# Fitting a helical minibinder to a mannose-6-phosphate isomerase domain

A binder at this site must fit helices against β-strands and loops where hydrophobic side chains lie among charged ones, covering the former without leaving the latter buried and unpaired. The target is a mannose-6-phosphate isomerase type II C-terminal domain-containing protein from a Candidatus Saccharibacteria bacterium, and the binder has 63 residues.

Target sequence: MIFHKLTEDSESSKHGFVARPWGKFIVLDTVHDKNDTVHRQKLLAIKPNVALQLHKHTGYAELWIGESEFDYTLENDKGELITATAKPFSRVFVPKNRKHTIINNNNKELRIFELQTGIIRDDDNIKFD

Starting binder: MTLEEIIEGMTREEAREAIRELRRKFKKSRSKAELAEIQSIIARIATKHGLDSLEELEELVRE

This is the structural model for those sequences.
């Protein structure tokens, strides 16, 4: 599935959802700010027992708030990949250019509110093994 | 009274209206800290009142 077309041309846009191998998401609201900066809020629904592929974004940062406890991996300012656990409703900040992923080790769908801030392009997704 | 107590005391319809108002405030904000705080409150209300299903959120987005 071609990722950059989902919100405009796909069947899932009729229902507000964008499908992904790890699950799906919906965009709640988008705000345009100064200097082409965008703030975009999503709700991610991640399948049971799934981890997102390790990736990064060059143009924007992310702020995660999970409805339940979840595991994640995030590159720190020394370039080290650190795996940690977020408490429900705690905030996890992902600066731009930092490798990251979200890991759902549960048998239940994991829901995460994600706020993206910066220069947002749908093809801005650099994947790693 | 804590924020959690306020949210817990809402009816489901009051929770839906609170989320609508928070979304309106979100759309007008230009403060990253305020946007993060609004996101946090929306997440808590939606979770507490079962408004976090994809069907419910799809309906909210259409509003």

All structures and effects on binding are computational judgments of a modelled interface, not measurements. Each trial mutates the parent, the best binder so far, and is compared with it.

## 1. K27→V/L35→R

Predicted affinity is far lower for K27→V/L35→R. In the parent, K27 on helix 2 forms a salt bridge with target D29, and L35 on helix 3 rests against target H39. The pair removes one charge and introduces another at a nonpolar contact. The variant cannot be placed reliably, and neither mutation can be blamed alone.

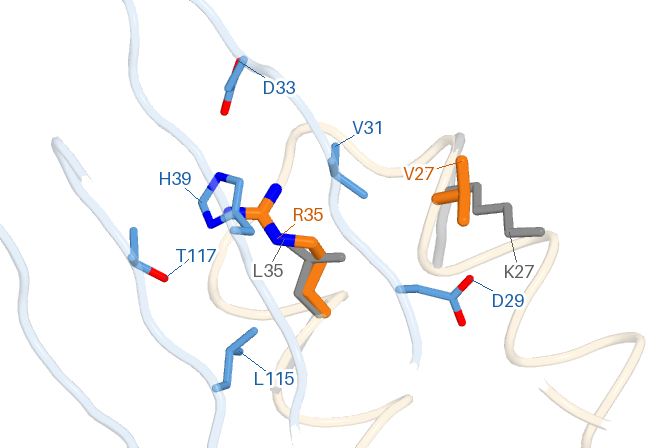
K27→V/L35→R, overlaid on the parent's pose near target D29 and H39, with old side chains gray, new ones orange and target residues blue. Dashes in these pictures mark polar contacts in a single prediction; only those that persist from model to model count as bonds in the text.

## 2. L57→R

L57→R is predicted to weaken binding greatly. From helix 4, the leucine meets target L28 and L43. No reliable complex emerges with arginine, plausibly because these hydrophobic neighbors cannot compensate for burying its charge.

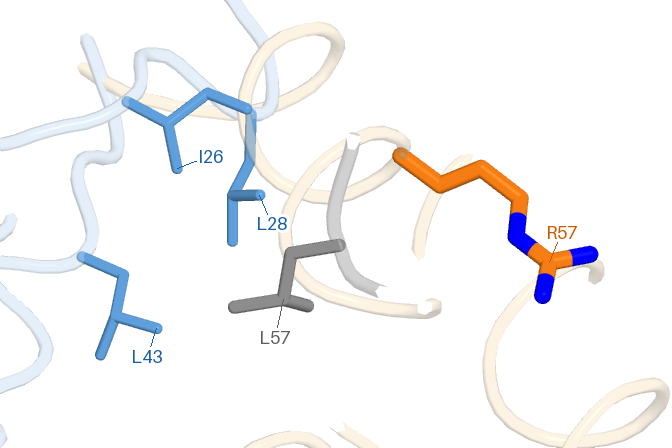
L57→R, overlaid on the parent's pose beside target I26, L28 and L43.

## 3. R44→S

R44→S makes a much poorer predicted binder. The helix 3 arginine lies against target F89, which serine hardly reaches. A long, positively charged side chain probably suits this aromatic ring, and serine supplies neither length nor charge.

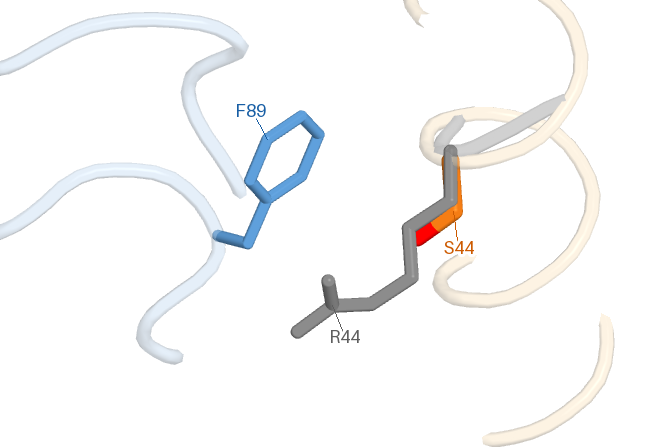
R44→S beside target F89.

## 4. D52→P

With D52→P, predicted affinity falls sharply. This loop aspartate sits near the like charge of target E67 but forms a salt bridge with target R111. Proline only grazes R111. Losing the bridge seems to outweigh any relief from repulsion, though proline may also strain the loop.

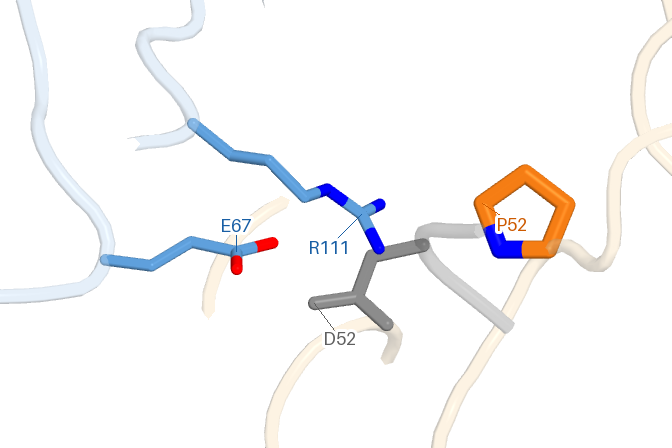
D52→P near target E67 and R111.

## 5. A43→F

A43→F is predicted to weaken binding severely. The alanine on helix 3 fits against target F89 and F113. An extra ring might seem a natural partner, but the variant has no dependable placement, suggesting too little room for it.

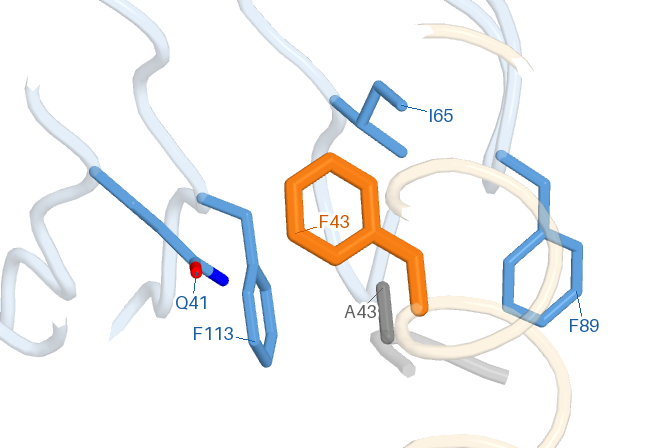
A43→F among target Q41, I65, F89 and F113.

## 6. L54→W

Predicted affinity is essentially unchanged by L54→W, so the parent stays. Tryptophan keeps this helix 4 position's contacts with target F17, K24 and A45 and adds I26, which binder L57 now also touches. Meanwhile, binder Q39 loses its hydrogen bond to the target F113 backbone, and binder R23 fits less closely against target D29. Gains and losses may cancel.

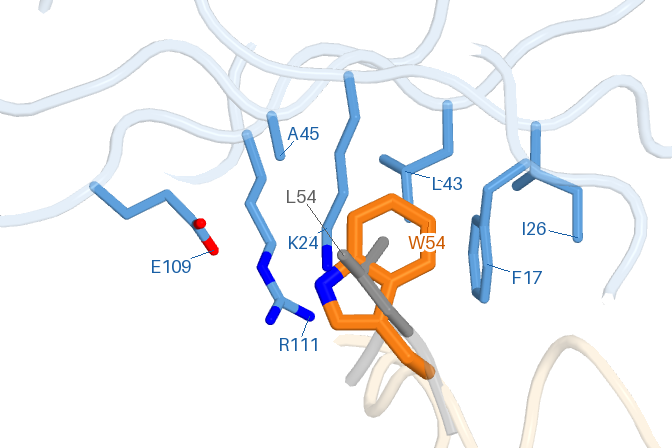
L54→W among target F17, K24, I26 and A45.

## 7. K27→R/Q39→H

K27→R/Q39→H gives a better predicted binder and becomes the parent. Arginine preserves the salt bridge to target D29. On helix 3, histidine keeps glutamine's contacts with target I65, F113 and L115 and its hydrogen bond to the F113 backbone, while adding a hydrogen bond to Q41 and contact with E114. Binder K32 and A43 lose touch with target T117 and F89, respectively. A polar ring plausibly suits this mixed pocket, but the mutations' contributions cannot be separated.

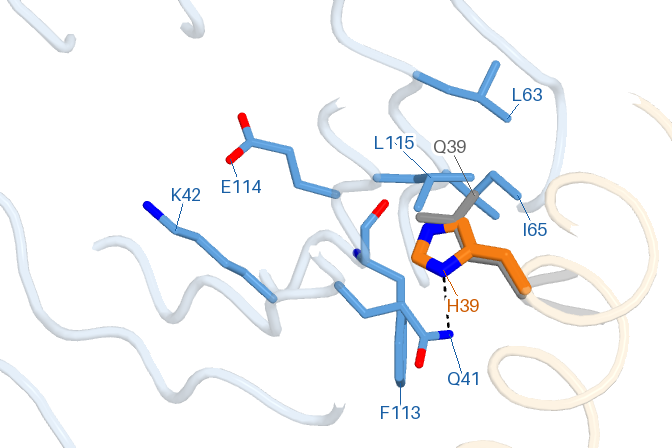
Q39→H among target Q41, I65, F113, E114 and L115.

## 8. R30→Y

R30→Y lowers predicted affinity. In the current parent, this loop arginine forms a salt bridge with target D33. Tyrosine merely brushes D33 and K34, so the lost charge pair is the likely cost.

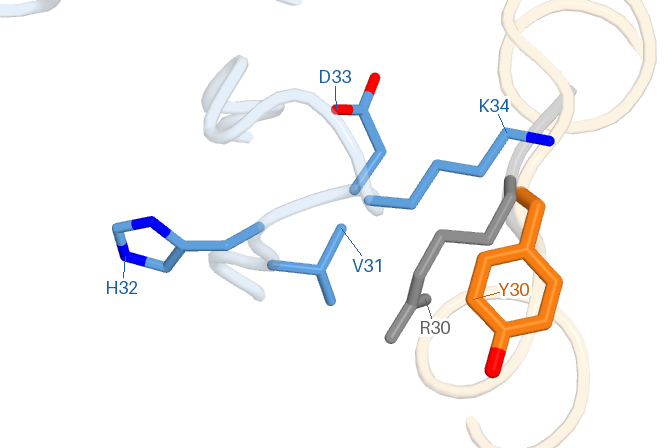
R30→Y near target D33 and K34.

## 9. R30→I/R44→E

Together, R30→I/R44→E are predicted to weaken binding greatly. Isoleucine gives up the salt bridge to target D33, while glutamate still touches target F89 but with the opposite charge. Binder T47 also loses its hydrogen bond to target E67, although binder L54 gains contact with target L43. Either mutation, or both, could be responsible.

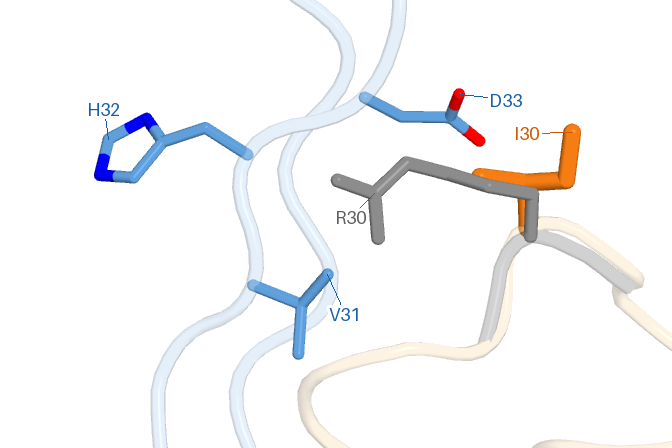
R30→I near target V31, H32 and D33.

## 10. T47→V

T47→V leaves predicted affinity about level and is not kept. Valine retains this helix 3 position's contacts with target E67 and F89 but cannot hydrogen-bond to E67. Binder R30 gains a hydrogen bond to the target H32 backbone, and binder L54 reaches target F25 and L43. The hydroxyl appears dispensable, or these gains offset it.

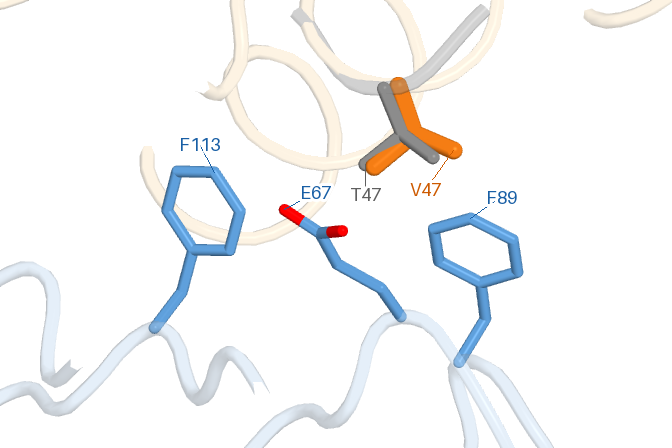
T47→V beside target E67, F89 and F113.

## 11. R23→Y

R23→Y is neither a better nor a poorer predicted binder, and the parent stands. The helix 2 arginine forms a salt bridge with target D29 and a hydrogen bond to the L28 backbone. Tyrosine instead leans against both residues and hydrogen-bonds to target Q41. Binder H39 gains a hydrogen bond to the target L63 backbone, while binder F26 and L57 lose target Q41 and L43, respectively. The exchange looks roughly even.

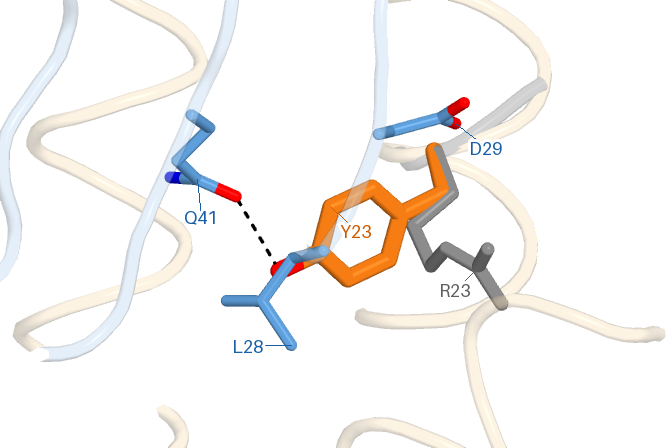
R23→Y beside target L28, D29 and Q41.

## 12. L35→T

Predicted affinity drops steeply with L35→T. Threonine still touches target H39, and binder F26 and R27 even gain contacts with target H39 and V31, respectively, so the contacts do not explain the loss. Leucine may cover the ring better, or stabilize helix 3 better than a β-branched residue does.

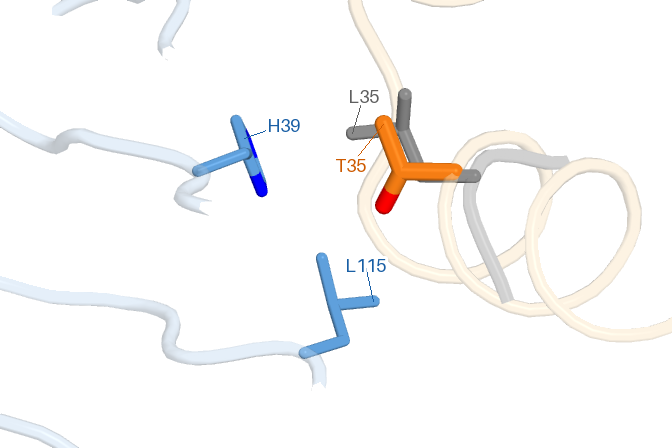
L35→T near target H39 and L115.

## 13. A36→I

A36→I is predicted to strengthen binding and is carried forward. The helix 3 alanine scarcely reaches target L63, R91 and L115. Isoleucine settles against L63 and R91, and binder K32 regains target T117. The larger hydrophobic side chain probably fills space that alanine leaves empty.

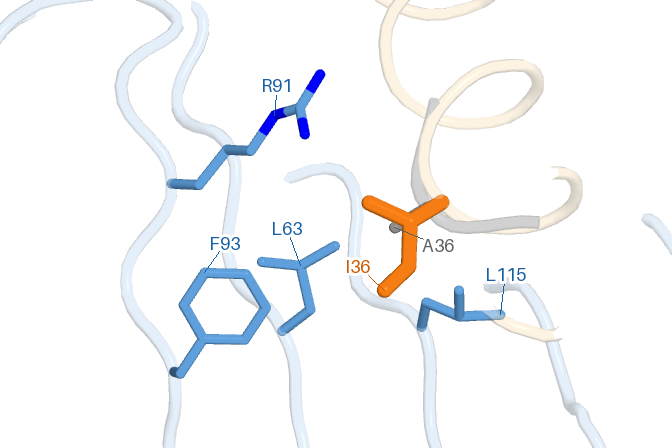
A36→I among target L63, R91, F93 and L115.

## 14. T47→V

On the new parent, T47→V makes no appreciable difference to predicted affinity and is set aside. Contacts with target E67 and F89 again survive without the hydrogen bond. Binder E55 gains target F17, while binder H39 and L57 lose target I65 and I26, respectively. Shape seems to matter more here than the hydroxyl.

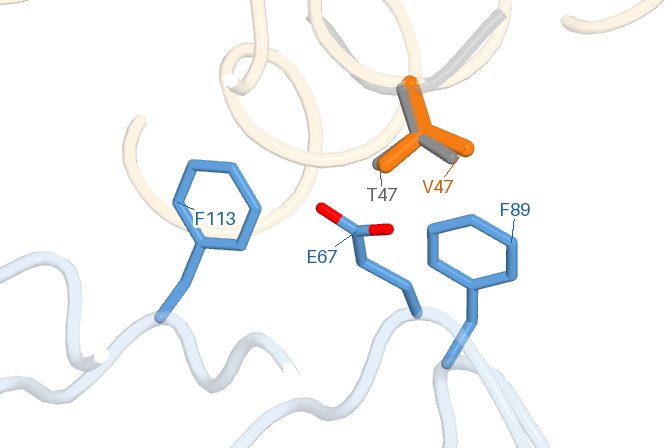
T47→V with target E67, F89 and F113.

## 15. R44→E

Alone, R44→E yields a poorer predicted binder. Contact with target F89 persists, so contacts alone do not explain it. An aromatic face favors cations, and the target's acidic E67 lies in the same region, which makes charge a plausible cause. The larger drop in trial 9 hints that R30→I also contributed there, though the parents differ.

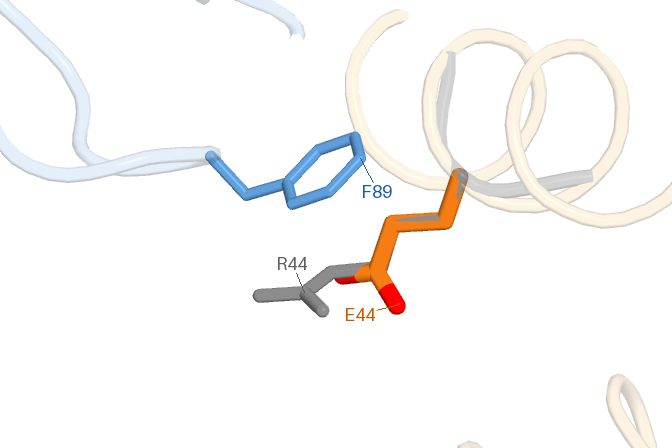
R44→E beside target F89.

## 16. L57→M

Predicted affinity is higher with L57→M, which is kept. Methionine holds target L28 and L43 but gives up the I26 contact that leucine makes in this parent. Binder L54 gains target F25 and binder E55 gains target F17, while binder H39 loses target I65. A flexible side chain that, unlike arginine, stays nonpolar may let helix 4 seat better.

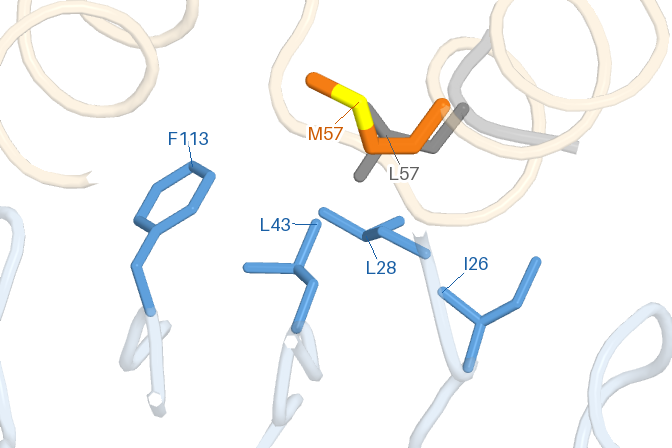
L57→M among target I26, L28, L43 and F113.

## The resulting design

The best design carries K27→R/A36→I/Q39→H/L57→M. It is a far better predicted binder than the start, with a confidently modelled interface.

Final binder: MTLEEIIEGMTREEAREAIRELRRKFRKSRSKAELIEIHSIIARIATKHGLDSLEEMEELVRE

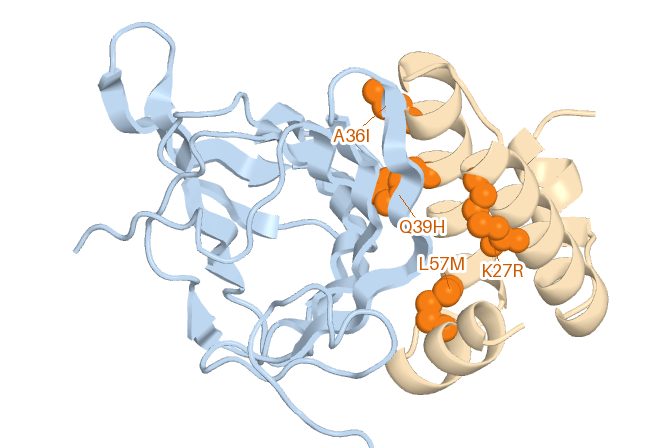
The whole final complex, with the target pale blue, the binder pale orange and side chains that differ from the start as orange spheres.

## What this target wants

The predictions favor nonpolar contacts sized to the space available. On helix 3, that means leucine at 35 against target H39, isoleucine at 36 against target L63 and R91, and a small residue at 43 against target F113. On helix 4, they favor methionine at 57 against target L28 and L43, with leucine or tryptophan at 54. Binder F26 and V61 add hydrophobic contacts but are untested.

Among polar positions, the favored design has histidine at 39, hydrogen-bonded to target Q41 and the F113 backbone, and arginine at 27, paired with target D29, though these are supported only jointly. The predictions also favor arginine at 44 against target F89, aspartate at 52 for target R111, and arginine at 30, although its bridge to target D33 is absent from the final model. Position 23 tolerates tyrosine, and 47 tolerates valine.

They argue against a bulky ring at 43, arginine at 57, threonine at 35, serine or glutamate at 44, proline at 52, and giving up the positive charge at 30.